User: How does this minibinder sit on its target, a DUF4154 domain-containing protein from Opitutaceae?

Target: MLLLAPGLAAAPLPVPPVAAIAPAVMPEYSVKAAYLVRFTRYIEWPAGTFADASAPIVIGVLGRNPFGDLLVKSVAGVRSQGREVQVRVVANLEETAGCHVIFIGRGQERDEALWLEALRQRPVVTVTDSPEGLARGAILSLYVEEKAAGSRVVFGASLPAARRAGLQLSAAMLPSARQLIRGEEADPGEGV

Starting design: MRRRRRRDRRVEKILERLLAVVDRADDFDEVIDLLVRYYEENPLDNEEFAILAVVVFARWNRRR

The predicted pose of the binder on its target:
């Protein structure tokens, strides 16, 4: 007597109807959280930045935390470049020790300028919550564009700011940048 | 109402494609990368993205 095993592949789980999905809280910051996780995939930190091969990538939220727990949830179980991704909410520059990405939420413009200056040569990717942060020396910015079809989050990037911090942004992320600062204004020292 | 139904069907088609990838992915950062690429390549607003993210995260958390 032989029983046939049901060796068939399991059917894919159904796609839930969108009408049954509760409205998202803070749609803007859901997008920004996903971008922060994605950025960790495309950044090369200088040699010696991590204590060892198992050290996590740490995202610091400096000052105000507009994510609530969205960002912590977005990194749960995430590995990037073979490293766990962790989130810390940090109150000041001293607490940013050990962070590899620092997000600065909007509404902190006086502190933002001071923090960006202090961070400019550290191997830390600074990400601001407004387009103006790039001019203040941030490496990345996440900001909202208003369009006829609705609000959208876009990002800007500064290659000179990344170079000052000793960081390399992967060429794979750059075509998607809404704003890309490629170089600094050069002094007229040509002919040398 | 009719605009809401068309939006819901469009988002559901995108979800179908995303969830097929979620079911096979080894790492969640690949899923997040794909989700953001869909957002960048399609005329999705932030509310539509958040709907996709909620379902994708819930599906991932159910995997073994």
């Amino acid at each position: 007597m032989l029983l046939l095993a049901p060796g068939l592949a399991a059917a894919p789980l159904p796609v839930p109807p969108v009408a049954a999905i509760a409205p998202a809280v803070m749609p803007e910051y859901s997008v920004k959280a996903a971008y922060l996780v994605r950025f960790t995939r495309y950044i090369e930190w200088p040699a010696g930045t991590f204590a060892d091969a198992s050290a996590p990538i740490v995202i610091g939220v400096l000052g105000r935390n507009p994510f609530g727990d969205l960002l912590v949830k977005s990194v749960a179980g995430v590995r990037s470049q073979g490293r766990e991704v962790q989130v810390r909410v940090v109150a000041n520059l001293e607490e940013t020790a050990g962070c590899h990405v620092i997000f600065i939420g909007r509404g902190q413009e006086r502190d933002e300028a001071l923090w960006l200056e202090a961070l400019r040569q550290r191997p830390v990717v600074t990400v601001t919550d407004s387009p103006e942060g790039l001019a203040r020396g941030a490496i990345l910015s996440l900001y909202v564009e208003e369009k006829a079809a609705g609000s959208r989050v876009v990002f800007g990037a500064s290659l000179p700011a990344a170079r000052r911090a000793g960081l390399q942004l992967s060429a794979a992320m750059l075509p998607s940048a809404r704003q890309l600062i490629r170089g600094e204004e050069a002094d007229p020292g040509e002919g040398v | 109402m009719r605009r809401r139904r068309r939006r819901d069907r469009r988002v559901e088609k995108i979800l179908e494609r995303l969830l097929a990838v979620v079911d096979r992915a080894d790492d969640f950062d690949e899923v997040i990368d794909l989700l953001v690429r869909y957002y960048e390549e399609n005329p999705l607003d932030n509310e539509e993205f958040a709907i996709l993210a909620v379902v994708v995260f819930a599906r991932w958390n159910r995997r073994r």

Advisor: The binder's first helix lies along the target's Val15 to Val18. Its second crosses the target helix bearing Ala34, Tyr35, Arg38 and Arg41, and its third covers the target's Pro27 to Ala34. Every structure and binding outcome here comes from computation, not experiment.

User: Does E12Q/R37I/D45E/E47L make it a better binder?

Advisor: No, predicted binding is about the same. Ile37 removes a positive charge beside the target's Arg38, Leu47 packs against target prolines, and Gln12 still hydrogen-bonds to target backbone. Lost backbone bonds to the target's Ser151 and Arg152 may offset any gain. The start remains the working design.

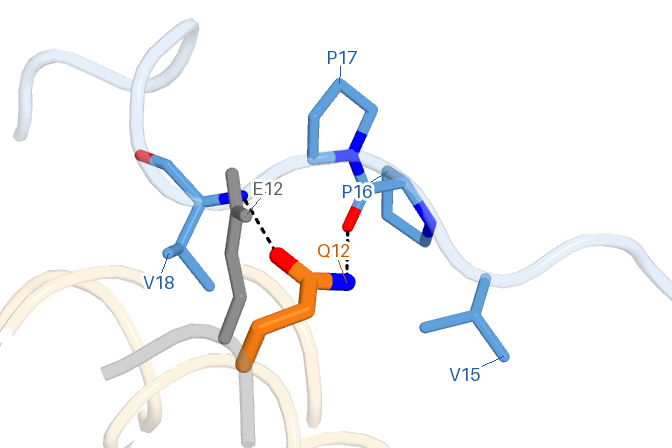
E12Q beside target Val15 to Val18, with the old side chain gray, the new orange and target residues blue. Only one of the repeated predictions is pictured each time, with dashes for its possible hydrogen bonds; the discussion ignores those that don't recur across predictions.

User: Is binding impaired by E30Y/R37H?

Advisor: No, it's predicted to be preserved. Binder position 30 only grazes the target's Arg41 either way, and easing the apparent repulsion from the target's Arg38 again brings no clear gain.

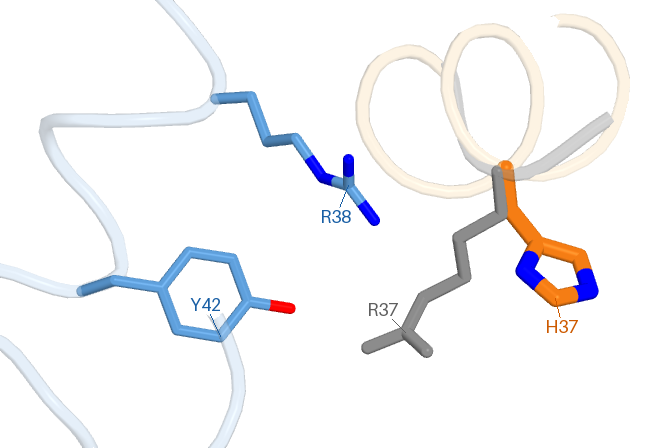
R37H near target Arg38 and Tyr42.

User: Does L19F/F49Y retain, exceed or fall short of the working design's binding?

Advisor: It falls far short in the prediction, with no reliable pose. The binder's Leu19 normally touches target Val15, and its Phe49 rests on target Ser30, Val31 and Ala34. Either larger replacement might fit poorly.

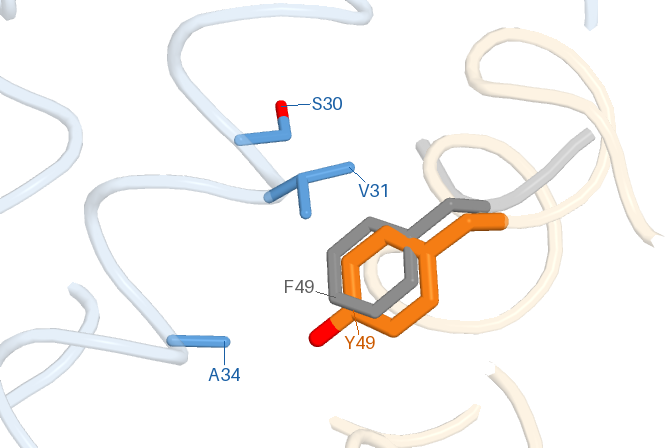
F49Y by target Ser30, Val31 and Ala34.

User: Is the N46H/F49Y mutant worse at binding?

Advisor: Yes, much worse, as modelled. His46 keeps the backbone bond to target Ser151 but leaves target Val31, while Tyr49 loses target Ala34. That snug patch may not tolerate an added hydroxyl, though F49Y is never tried alone.

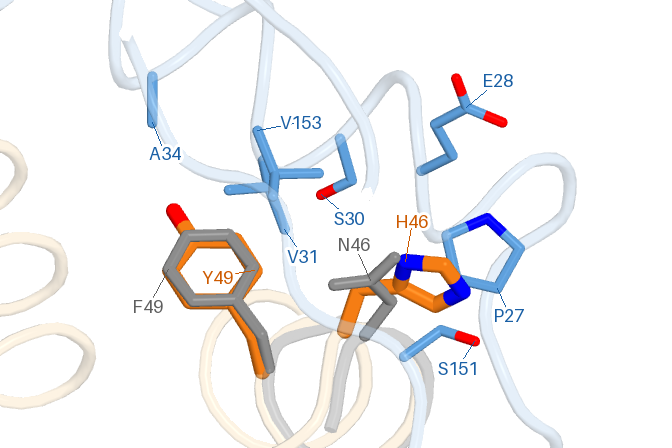
N46H/F49Y among target Pro27, Val31, Ala34 and Ser151.

User: Does E12Q/Y39F/L44A/D45T improve binding?

Advisor: No, predicted binding drops sharply. Gln12 and Ala44 still bond to target backbone, and Thr45 gains packing on target Ala149 and Gly150. Phe39 keeps its packing but lacks the hydroxyl that bonds to the backbone of target Val153, a plausible cause of the drop.

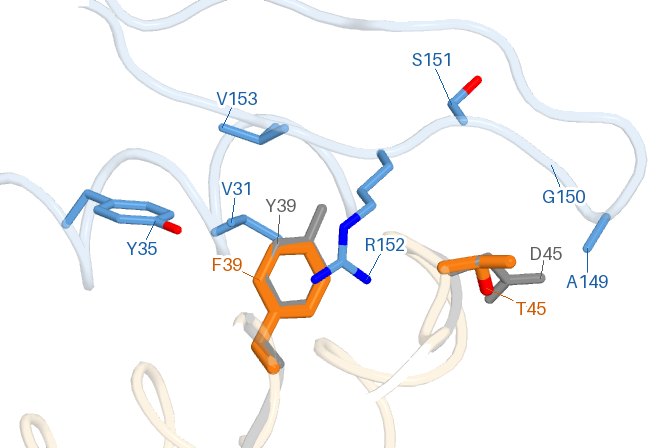
Y39F/D45T near target Tyr35 and Ala149 to Val153.

User: Does V36L/I51G impair binding?

Advisor: Not at all; it's predicted to enhance it. Leu36 meets the same target residues as valine, Ala34, Tyr35 and Arg38, perhaps filling the space better. Gly51 gives up packing on target Val18 and Ile21, and the pose shifts, bringing the binder's Asp27 against target Arg79. Neither mutation can take sole credit, but this becomes the working design.

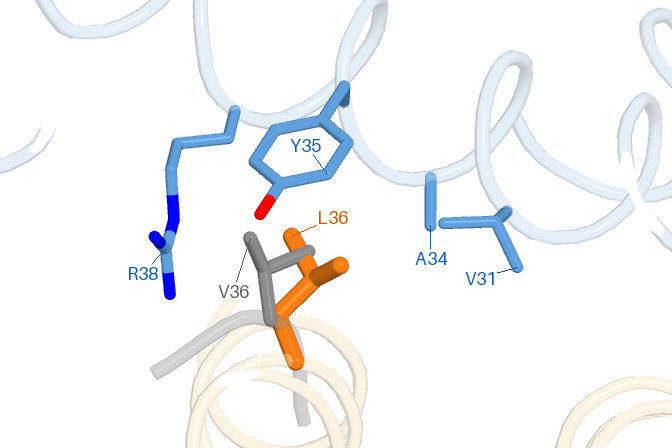
V36L against target Ala34, Tyr35 and Arg38.

User: How does F28Y/D29R compare with that?

Advisor: It retains about the same computed binding. Tyr28 keeps target Val78 and adds Ser74 and Gly77. Arg29 trades a salt bridge with target Arg41 for a like-charge approach, but bonds to the backbone of target Arg79. The bridge seems dispensable, and the working design stands.

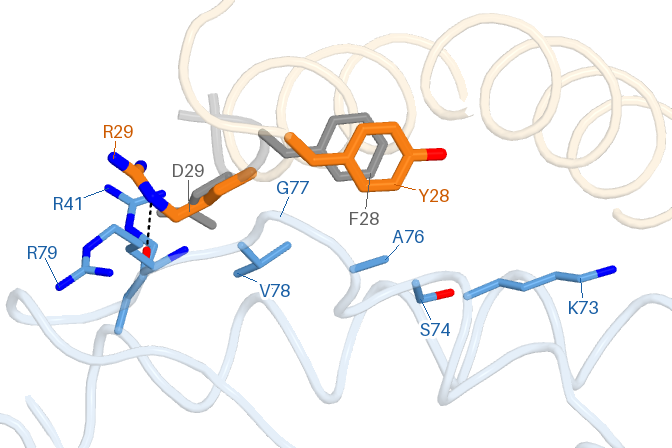
F28Y/D29R near target Arg41, Ser74, Val78 and Arg79.

User: Is E40Q/E47Q a worse binder?

Advisor: Yes, far worse by prediction. Gln40 keeps the hydrogen bond to target Tyr35 but, being neutral, loses the salt bridge to target Arg38. Gln47 slips off target Pro27, and the pose shifts.

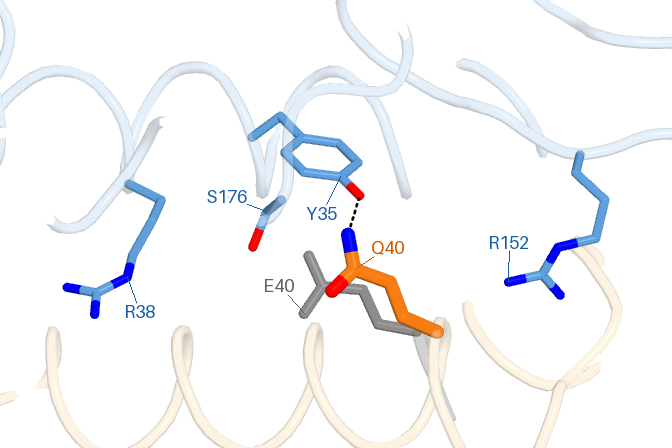
E40Q beside target Tyr35 and Arg38.

User: Does D33Q/E47D make a better binder?

Advisor: No, a much worse one is predicted, without a dependable pose. The binder's Asp33 pairs with target Arg38 and Arg41, so neutralizing it may be costly, although shortening Glu47 beside target Pro27 could contribute.

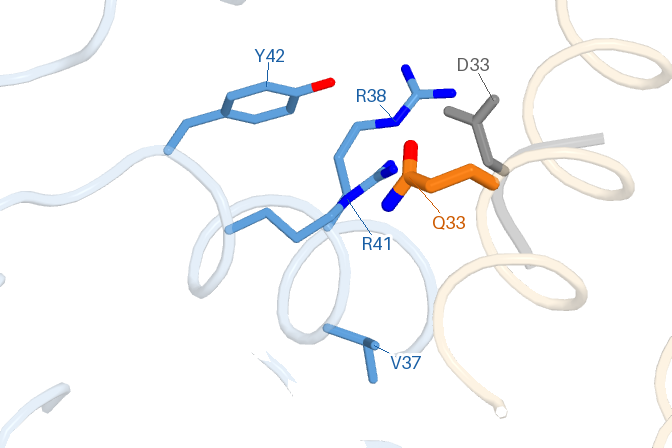
D33Q, overlaid on the earlier pose, near target Arg38 and Arg41.

User: Is binding impaired by D27L/E40Q?

Advisor: Yes, severely, in the model. Leu27 loses aspartate's hold on target Arg79. Gln40 hydrogen-bonds to target Tyr35 and Arg38 but forms no salt bridge. Both E40Q mutants fare poorly, suggesting that the charge itself matters.

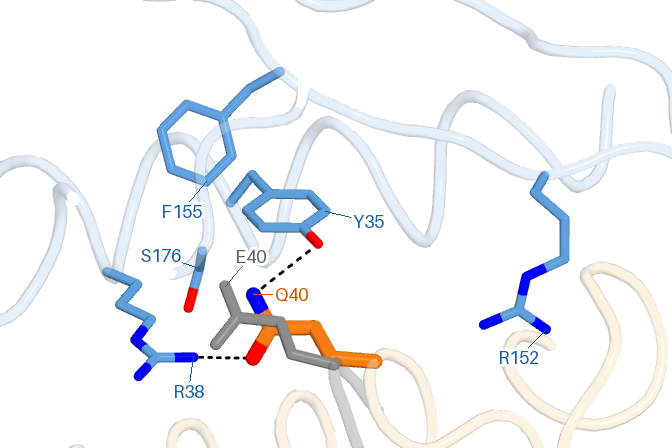
E40Q near target Tyr35, Arg38 and Ser176.

User: Where does F28M/D29P/D33E/F49H stand against the working design?

Advisor: Its predicted binding falls well short. Met28 and Pro29 pack on target Val78, but both salt bridges to target Arg41 vanish, with Glu33 pairing only with Arg38. His49 bonds to target Ser30 yet loses Ala34, as tyrosine does there.

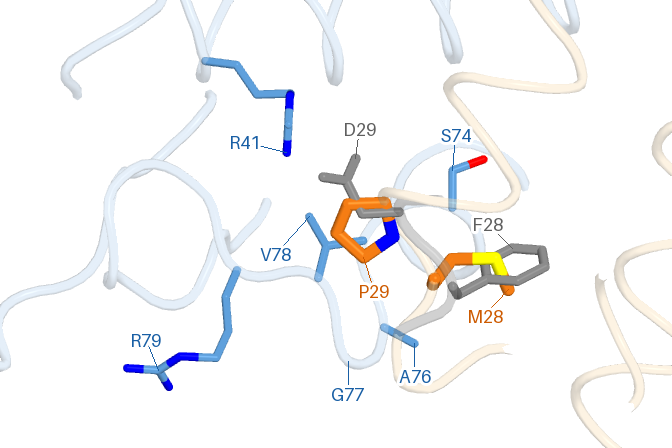
F28M/D29P near target Arg41 and Val78, with the old binder overlaid on the new pose.

User: Is the Y39R/A53N mutant worse?

Advisor: Yes, it's predicted to be much worse, and no trustworthy pose emerges. Arginine replaces the ring that packs on target Val31, Arg152 and Val153, and might repel Arg152. Asn53 also adds bulk near target Ser30.

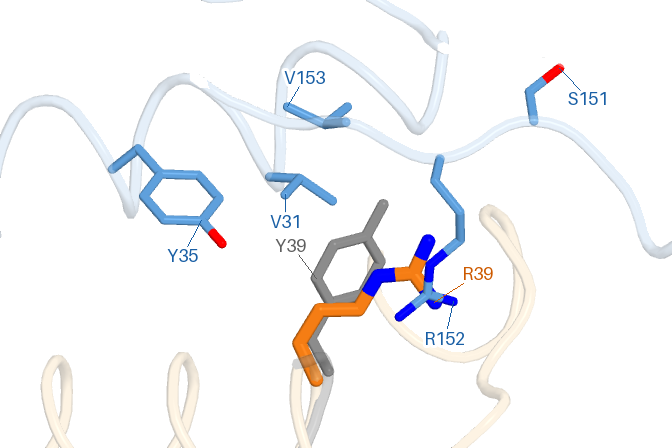
Y39R, overlaid on the earlier pose, by target Val31, Arg152 and Val153.

User: Does I32V/Y39H/E40R/F49Y help binding?

Advisor: No, computed binding is far poorer, and the placement is uncertain. All four positions normally contact the target, so the cause is unclear, but Arg40 would put a positive charge where glutamate pairs with target Arg38.

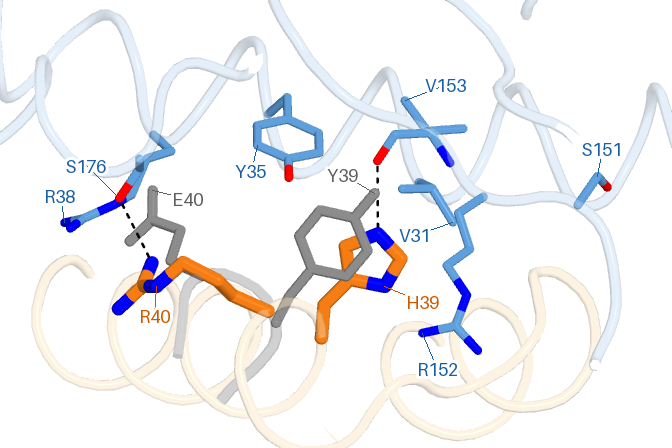
Y39H/E40R near target Tyr35, Arg38 and Arg152.

User: Does L36A/A50V impair binding?

Advisor: Yes, predicted binding suffers greatly, with no credible pose. Ala36 probably leaves a gap over target Ala34 and Tyr35, while Val50 may crowd target Pro27, where alanine fits.

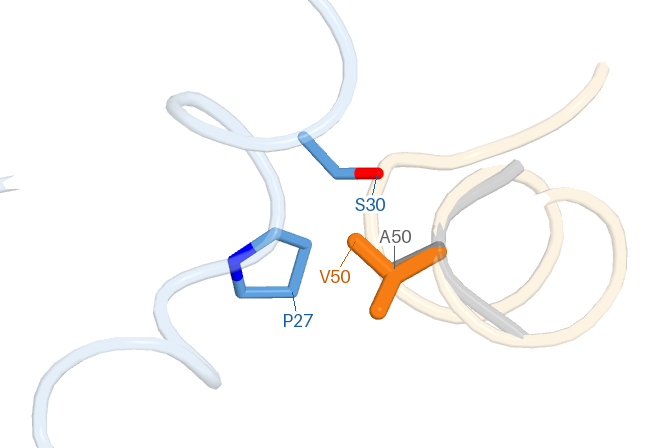
A50V, overlaid on the earlier pose, by target Pro27 and Ser30.

User: Does I32Y/F49E match, exceed or fall short of the working design?

Advisor: It falls far short as modelled, with no well-supported pose. The binder's Ile32 and Phe49 both pack on target Ala34. Tyrosine may be too bulky there, and glutamate would bring charge onto a largely nonpolar patch.

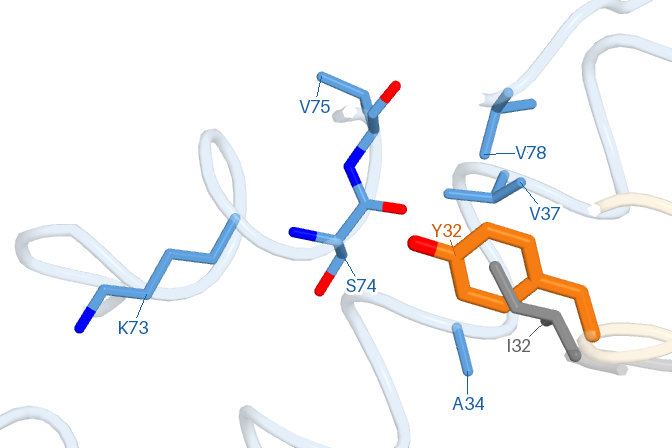
I32Y, overlaid on the earlier pose, near target Ala34 and Val37.

User: Is F28K/D29A/D45T/E47R worse at binding?

Advisor: No, it's predicted to be better, and becomes the working design. Lys28 keeps contact with target Val78 and hydrogen-bonds to the backbone of target Lys73, Ser74 and Ala76, where a positive charge could cap the helix end. Arg47 moves from target Pro27 to the backbone of Ala19 and Ile21. Ala29 drops the salt bridge to target Arg41, and Thr45 makes little contact. The new hydrogen bonds may explain the gain, though no mutation is isolated.

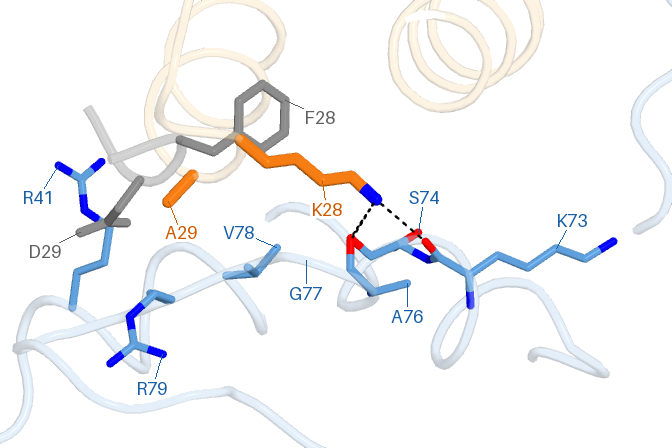
F28K/D29A near target Arg41 and Lys73 to Arg79.

User: Does E12Q/I14V make this a better binder?

Advisor: No, it's much the same in the prediction, so it isn't kept. Gln12 retains the bond to the backbone of target Val18 and adds one to Pro16, while binder position 14 stays off the interface.

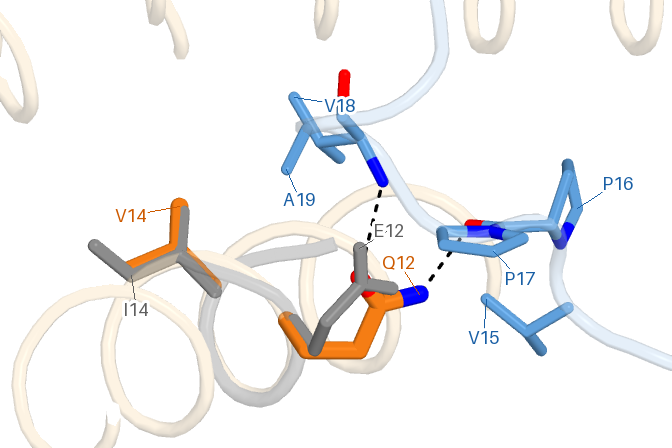
E12Q/I14V near target Val15 to Ala19.

User: Which design is best overall, and what does this target want?

Advisor: The best carries V36L/I51G plus F28K/D29A/D45T/E47R. It has a confidently modelled interface and is predicted to bind far better than the start.

Final design: MRRRRRRDRRVEKILERLLAVVDRADDKAEVIDLLLRYYEENPLTNREFAGLAVVVFARWNRRR

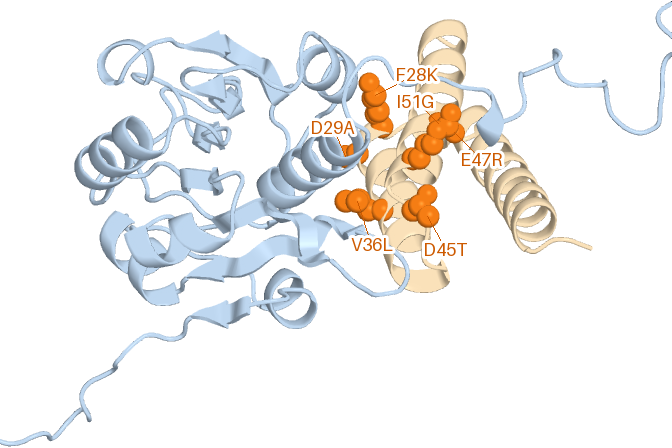
The final complex, with the target pale blue, the binder pale orange and the changed side chains as orange spheres.

Since mutations always come in groups, individual roles are inferences. The predictions favor a nonpolar core of binder Ile32, Leu36 and Phe49 around target Ala34, with a small Ala50 against target Pro27. They favor tyrosine at binder position 39, bonding to the backbone of target Val153, and acids at 33 and 40 facing target Arg38. At the rim, they favor long, positive side chains at binder positions 28 and 47 that reach target backbone. Binder positions 12, 29 and 37 appear more forgiving. The changes to avoid are removing those acids, replacing Tyr39, shrinking Leu36, and adding polarity or bulk at 32 or 49.